# Mutating a minibinder against a DUF3489 protein

Our target was a DUF3489 domain-containing protein from Sphingomonadales.

Target sequence: MTDTTTVEAVPKEKRQTKASKVEALLARNAGATLEQMCEATGWQAHTCRAFMSGLRKKGREIVRETGKAGQSNYRFGAVKAATKAS

Starting binder sequence: SRAAAIARLKTKVTTKAEDILKKKGKLTETTITTATTLAEKSAKEYTEAMGEDADEDIVTILATGIAEEILNN

Backbone model:
Amino acid sequence: MTDTTTVEAVPKEKRQTKASKVEALLARNAGATLEQMCEATGWQAHTCRAFMSGLRKKGREIVRETGKAGQSNYRFGAVKAATKAS
Amino acid sequence: SRAAAIARLKTKVTTKAEDILKKKGKLTETTITTATTLAEKSAKEYTEAMGEDADEDIVTILATGIAEEILNN
């Protein structure tokens, strides 16, 4: 079939995948809750958890923290918290 | 194929979620239908995001979450 993604140097951010949306949320210093990930993607909570497990298997560190209301908050670990402008 | 991977994942997740529900005494026509629907949606979502192969850890995460959602409703 004609998948014309040969101009990869110019892909528009308008076609952000659901996976990339979750990755962007996890990249924030504040991270995201499962509810935020579900809202951004239309995914179910268990799907978001499974996706994060898949990312961990690919070597991405994901930190889980308990939020103020007892909900789980997730973010990419380590490098983001240590990154400072120099 | 992606469709085949989705179907395989759906089946594995549905079967495990039903087993969990059965052990909790909650396997009914309604809970089976709900588990099947949620498993299909999750299988599509996961496979589209991660590719064709999901290992048993992924199946467990999806099935446990589906069963917990059903049990808490």

Every structure and effect on binding here was computed rather than measured, so take each as a plausible guess.

## Gly65Trp/Ile66Thr

The first candidate carried Gly65Trp/Ile66Thr, in the binder's third helix. Gly65 had only grazed the target's His46, while Ile66 rested against it. Honestly, the mutant looked like a big step backward in the prediction, and the starting design stayed. It could not be placed reliably on the target. Perhaps tryptophan found no room, or threonine offered too little nonpolar surface.

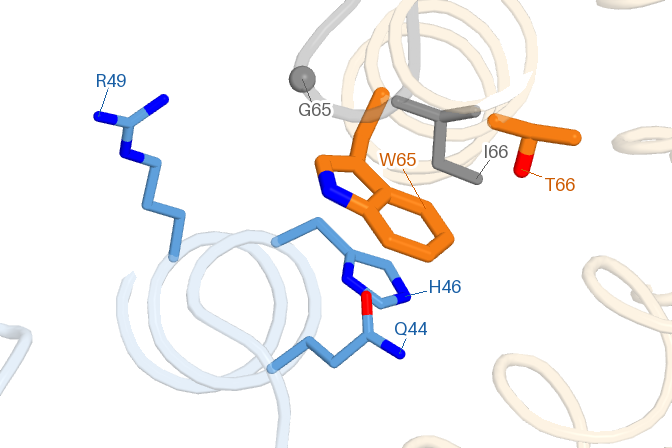
Gly65Trp/Ile66Thr, with old side chains in gray, new ones in orange, and the target's Gln44, His46 and Arg49 in blue. The close-ups each come from a single predicted structure, whose polar contacts are dashed; the text follows the consensus of the predictions, so the two can differ.

## Tyr46Gln/Ala49Ile

The binder's second helix was altered by Tyr46Gln/Ala49Ile. Tyr46 had lain against the target's Ala50 and Phe51, and Ala49 against its Trp43 and Phe51. The predicted grip was greatly loosened, and both mutations were dropped. Ile49 kept alanine's partners, but Gln46 only skimmed the target, and the binder's Lys41 and Met50 lost contacts too. Losing the ring or crowding position 49 may have unseated the helix.

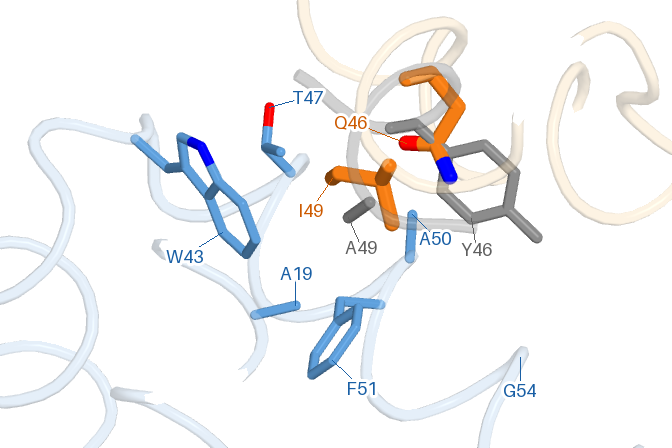
Tyr46Gln/Ala49Ile near the target's Trp43, Thr47, Ala50 and Phe51.

## Met50Ile/Asp57Glu

Next came Met50Ile/Asp57Glu. Met50, in the second helix, had touched the target's Phe51, Gly54 and Lys58; Asp57, in the third, formed a salt bridge with its Lys57. Introduced together, the mutations produced a gain in predicted binding, making this the best design so far.

Ile50 kept the target's Phe51 and Gly54, reached its Leu55 and made a backbone hydrogen bond to its Lys58. Glu57 preserved the salt bridge and hydrogen-bonded to target Ser53, while binder Tyr46 now met target Gly54. Either a snugger branched side chain or a longer acid could have helped.

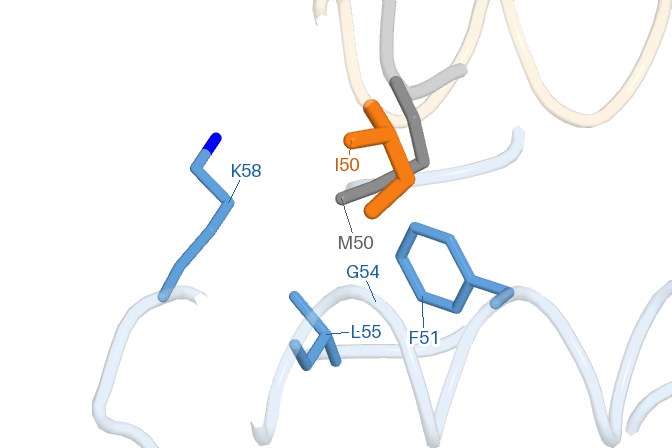
Met50Ile beside the target's Phe51, Gly54, Leu55 and Lys58.

## Glu45Met/Glu57Arg

Glu45Met/Glu57Arg replaced two binder acids. Glu45, in the second helix, had leaned on the target's Trp43 and Thr47, hydrogen-bonding to the latter; Glu57 engaged its Ser53 and Lys57. On this prediction, the pair would make binding much weaker, so it was discarded. Met45 kept the packing without the hydrogen bond, and Arg57 lost the salt bridge. A positive charge facing lysine was a likely liability, though either mutation could have contributed.

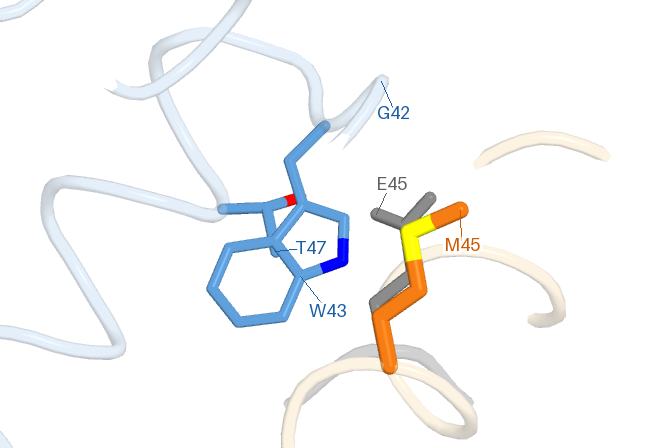
Glu45Met with the target's Gly42, Trp43 and Thr47.

## Glu52Thr

Glu52Thr changed a binder loop residue that had rested against the target's Lys58. Versus the best design so far, this candidate was predicted to bind about equally well, and it was not kept. Thr52 made no lasting contact, and binder Glu57 lost its hydrogen bond to target Ser53. Apparently neither interaction mattered much.

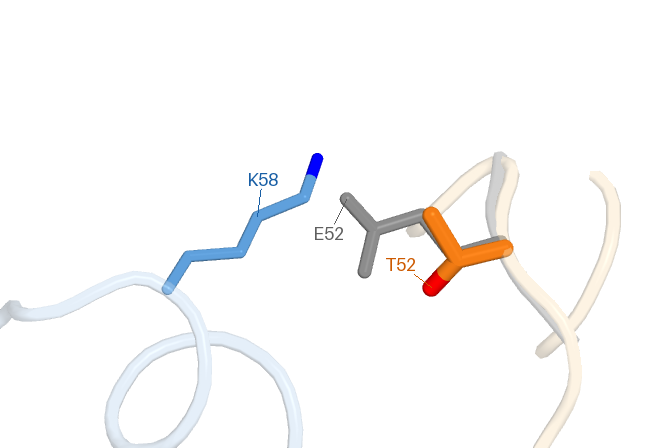
Glu52Thr and the target's Lys58.

## Tyr46Ile/Ile58Val

Tyr46Ile/Ile58Val shrank two binder side chains. Tyr46 had covered the target's Ala50, Phe51 and Gly54, and Ile58, in the third helix, its Ala50, Ser53 and Lys57. Honestly, the modelled mutant looked like a major setback, and it went no further. Ile46 touched target Thr47, Ala50 and Phe51, while Val58 merely brushed that alanine. Because alanine protrudes so little, the binder probably needed larger side chains to reach across this patch.

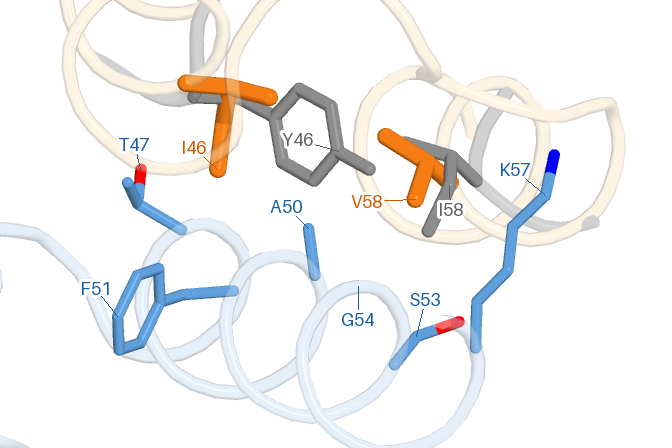
Tyr46Ile/Ile58Val around the target's Ala50, Phe51, Ser53, Gly54 and Lys57.

## Ala49Lys/Ile50Met

The binder was then altered by Ala49Lys/Ile50Met. Ala49 had nestled against the target's Trp43 and Phe51, and Ile50 against its Phe51, Gly54 and Leu55. The computed grip was sharply loosened, and the pair was rejected. No dependable arrangement of the complex emerged. Since methionine had been accommodated in the starting design, the likelier culprit was a long, charged lysine forced against aromatic rings.

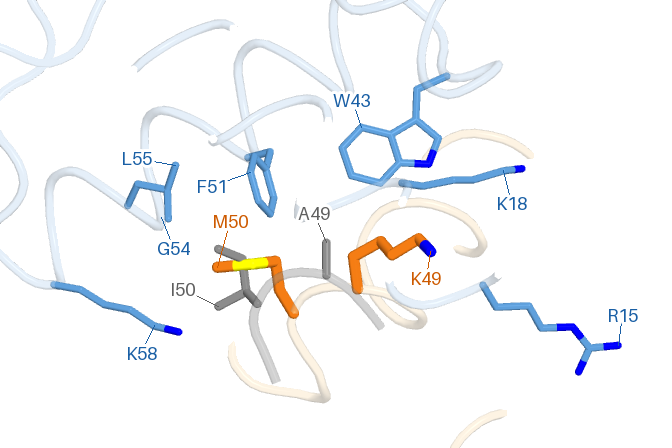
Ala49Lys/Ile50Met with target residues including Lys18, Trp43, Phe51 and Lys58.

## Ser42Ala/Ile50Met

Ser42Ala/Ile50Met paired the same return to methionine, beside target Phe51, with another second-helix mutation. Ser42 had hydrogen-bonded to the target's His46 and Thr47. Introduced into the best design so far, the pair produced essentially no net change in predicted binding and was left behind. Ala42 lost those bonds, and Met50 resumed its original contacts. Both mutations may have been harmless, or their effects may have cancelled.

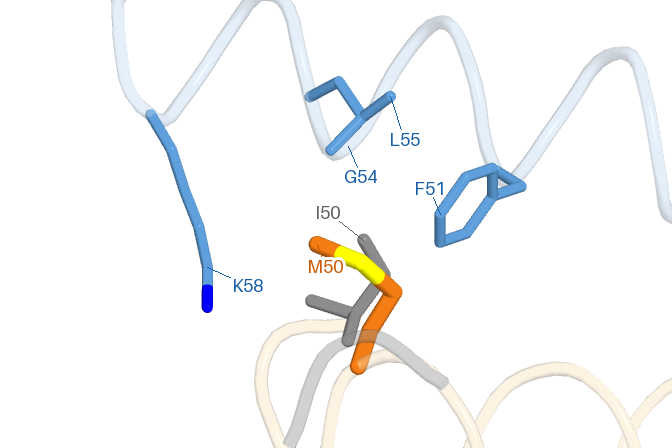
Ile50Met beside the target's Phe51, Gly54, Leu55 and Lys58.

## Asp55Glu

Asp55Glu lengthened a binder loop residue that had formed a salt bridge with the target's Lys57. On this prediction, the mutation would make binding weaker, so aspartate stayed. Glu55 retained both the contact and the salt bridge, leaving the loss unexplained. Possibly the more flexible side chain cost more to hold in place.

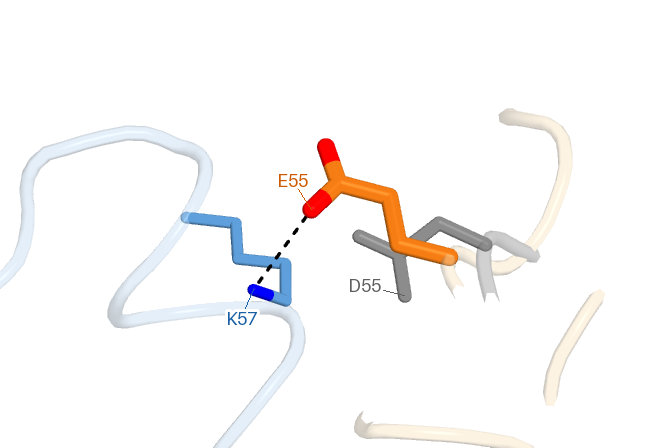
Asp55Glu and the target's Lys57.

## Ala7Lys/Glu48Asp

Ala7Lys/Glu48Asp changed the binder's first and second helices, at positions with no persistent target contact. Versus the best design so far, the candidate was expected to bind about as well, and it was not adopted. Neither new residue engaged the target, which presumably explained the indifference.

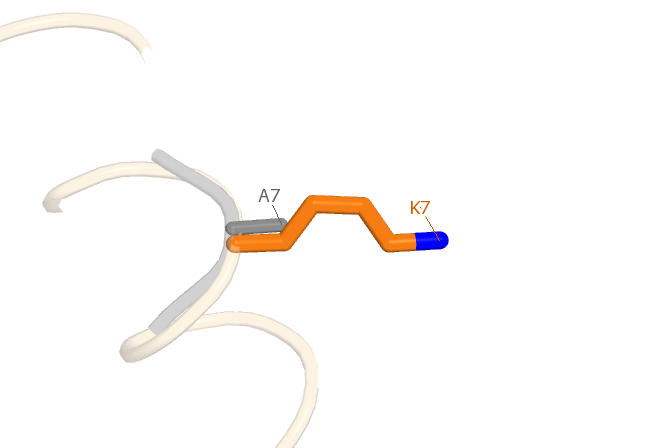
Ala7Lys, with no target residue near enough to draw.

## Thr47Ile

Thr47Ile replaced a residue in the binder's second helix that likewise had no regular partner on the target. Honestly, the mutant looked like an improvement in predicted binding, and it became the best design so far. Ile47 found no partner either, so contacts did not explain the gain. Isoleucine generally suits helices better than threonine and might have steadied this one.

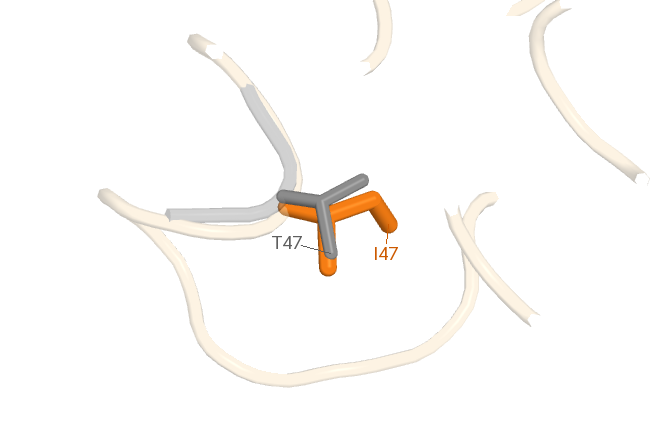
Thr47Ile in the binder, with no target residue within drawing distance.

## Ala7Glu

The binder was altered by Ala7Glu, back in the first helix and away from the interface. Its predicted grip was left much as it had been, and alanine stayed. Glu7 also made no sustained target contact. Having now accepted either charge, this position seemed to have little say in binding.

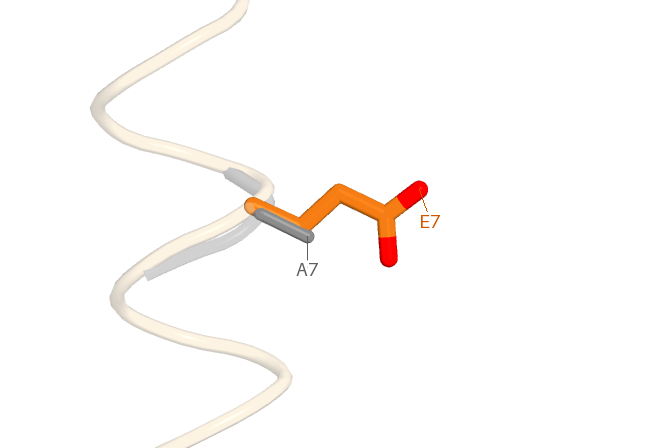
Ala7Glu, with no target residue close enough to appear.

## Leu38Met/Ala49Leu

Leu38Met/Ala49Leu fell in the second helix, where Leu38 had just grazed the target's Gln44 and Ala49 sat against its Trp43 and Phe51. Introduced into the best design so far, the pair produced a large loss in computed binding and was dropped. Met38 had no stable contact, and both Leu49 and binder Tyr46 lost target Phe51. Hydrogen bonds to target Gly42 and Gln44 vanished too. As with isoleucine and lysine, extra bulk at binder position 49 was the suspect, although it was never tested alone.

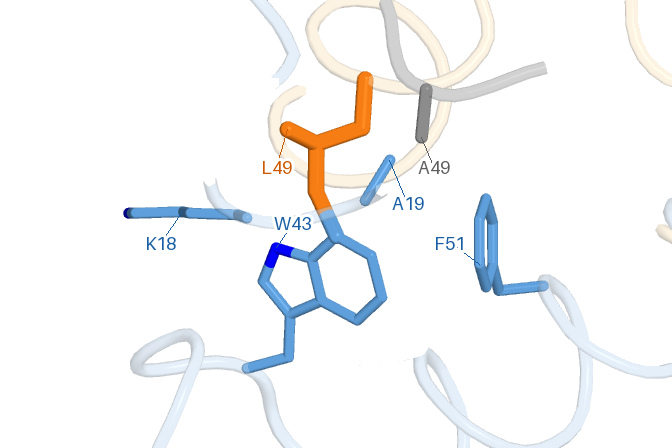
Ala49Leu near the target's Lys18, Ala19, Trp43 and Phe51.

## Glu57Asp

Glu57Asp restored the binder's original acid opposite the target's Lys57, where glutamate had been making a salt bridge. On this prediction, binding would be hardly different, and glutamate remained. Asp57 made the same bridge, suggesting that charge mattered more than length here. That also hinted that Met50Ile had supplied the earlier joint gain, though the background had since changed.

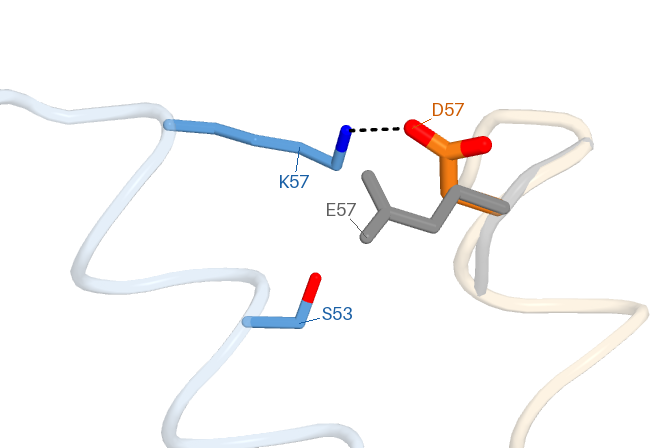
Glu57Asp with the target's Ser53 and Lys57.

## Asp55Glu, with Ile47 in place

Asp55Glu came up again, now in a binder carrying Ile47, with Asp55 still paired to the target's Lys57. Versus the best design so far, it was predicted to bind worse and was again set aside. The salt bridge survived once more, so the cause remained unclear, but this loop position seemed fussier about length than binder position 57.

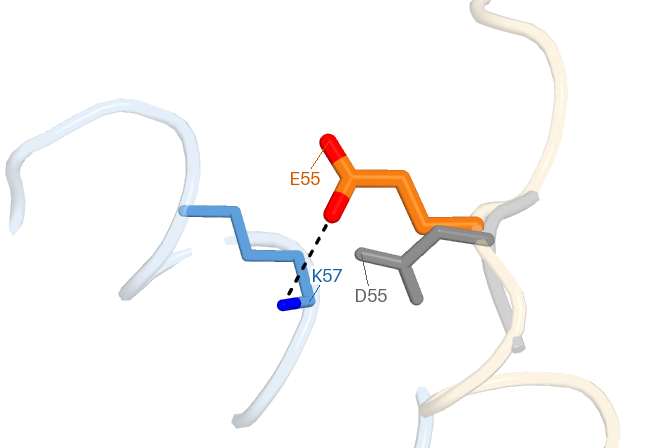
Asp55Glu beside the target's Lys57.

## Ile50Tyr/Leu62Glu

The next candidate carried Ile50Tyr/Leu62Glu. Ile50 had contacted the target's Phe51, Gly54 and Lys58, while Leu62, in the third helix, covered its His46 and Ala50. Honestly, the prediction looked like a long step backward, and neither mutation was kept.

Tyr50 hydrogen-bonded to the target backbone at Phe51 and Leu55, and binder Glu52 gained a salt bridge to target Lys58. But Glu62 lost target His46, and binder Tyr46 came away from target Phe51 and Gly54. The new polar bonds apparently could not repay the lost packing.

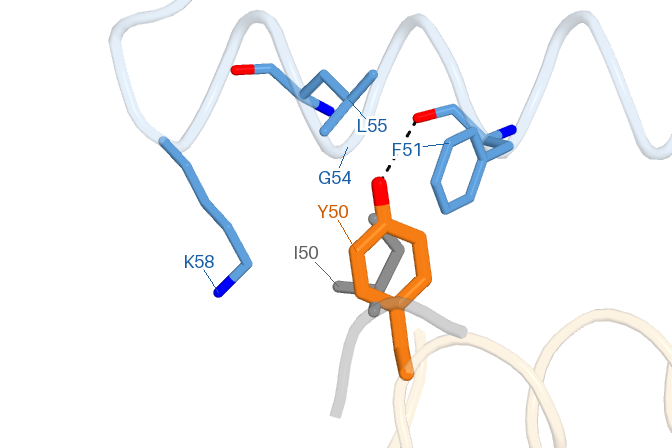
Ile50Tyr among the target's Phe51, Gly54, Leu55 and Lys58.

## Ser42Ala/Glu69Tyr

The binder was altered by Ser42Ala/Glu69Tyr. Ser42 had hydrogen-bonded to the target's His46 and Thr47, and Glu69, in the third helix, to its Gln44. The modelled grip was thereby tightened, and both mutations were carried forward. Each new residue only brushed its predecessor's partners, so the contacts offered no explanation. Alanine's liking for helices, or a lower cost of shedding water, might have helped; neither mutation was tried alone.

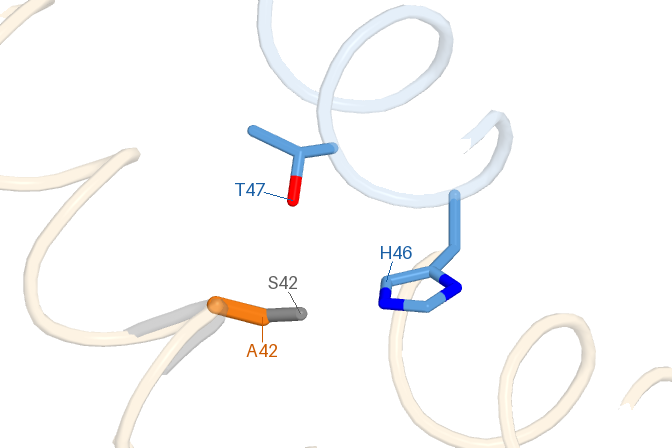
Ser42Ala beside the target's His46 and Thr47.

## Glu57Asn/Leu62Ser

Glu57Asn/Leu62Ser changed the third helix, where Glu57 had paired with the target's Lys57 and Leu62 lay over its His46 and Ala50. Introduced into the best design so far, these mutations produced a steep loss in predicted binding and were rejected. Asn57 hydrogen-bonded to target Ser53 but made no salt bridge, Ser62 scarcely reached leucine's partners, and binder Ile58 lost target Lys57. Lost charge, lost hydrophobic cover or both were probably responsible.

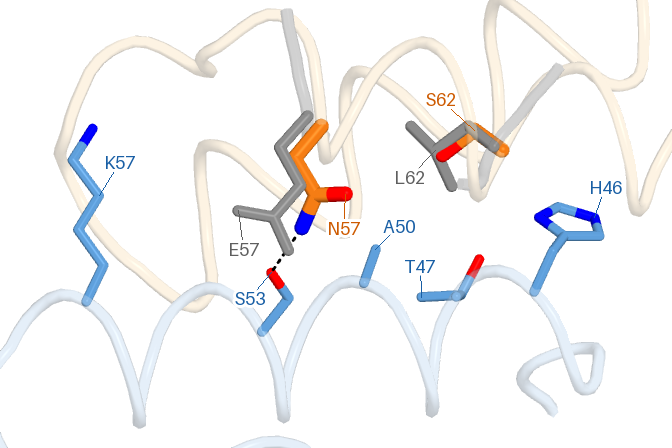
Glu57Asn/Leu62Ser near the target's His46, Ala50, Ser53 and Lys57.

## Glu52Trp/Ile66Leu

Glu52Trp/Ile66Leu replaced the loop residue touching the target's Lys58 and a third-helix residue touching its His46. On this prediction, the pair would make binding far weaker, and it was not retained. The binder's placement was too uncertain to read contacts from. Tryptophan may have been too bulky where threonine had been tolerated, or position 66 may have needed isoleucine's particular nonpolar shape.

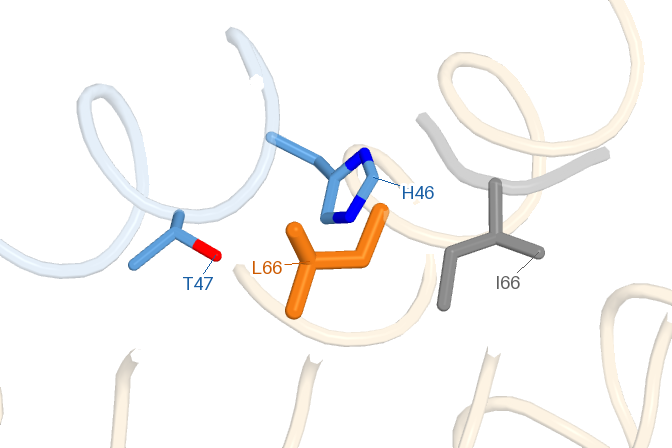
Ile66Leu, laid onto the earlier design's pose, with the target's His46 and Thr47.

## What the predictions favored

The best design overall carried Ser42Ala/Thr47Ile/Met50Ile/Asp57Glu/Glu69Tyr. It was predicted to bind far better than the start, with a confidently modelled interface.

Final binder sequence: SRAAAIARLKTKVTTKAEDILKKKGKLTETTITTATTLAEKAAKEYIEAIGEDADEEIVTILATGIAEYILNN

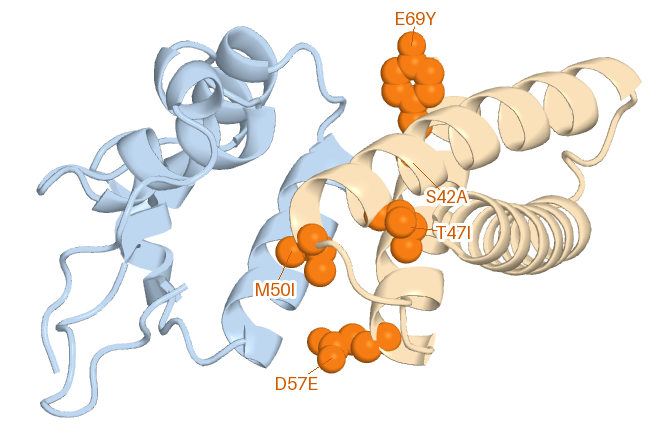
The final complex, with the target in pale blue, the binder in pale orange and side chains that differ from the start as orange spheres.

So what did this target want? The predictions favored close nonpolar packing from two binder helices. On the second, that meant a small Ala49 against the target's Trp43 and Phe51, an aromatic Tyr46 over its Ala50 and Phe51, and an aliphatic Ile50 by its Phe51 and Gly54. On the third, Ile58, Ile61, Leu62 and Ile66 covered the target's surface around His46, Arg49, Ala50 and Ser53, although Ile61 was never varied.

Around that core, they favored binder acids: Glu45 hydrogen-bonding to target Thr47, and aspartate at 55 with either acid at 57 facing target Lys57. They also preferred isoleucine at binder position 47, outside the contacts, and Ala42 together with Tyr69.

Most warnings came from paired mutations, so individual blame remained uncertain. Still, the predictions favored binders that avoided enlarging Ala49, lengthening Asp55, removing the negative charge at 57, placing bulky rings at 50, 52 or 65, or trading the core hydrophobic side chains for smaller or more polar ones.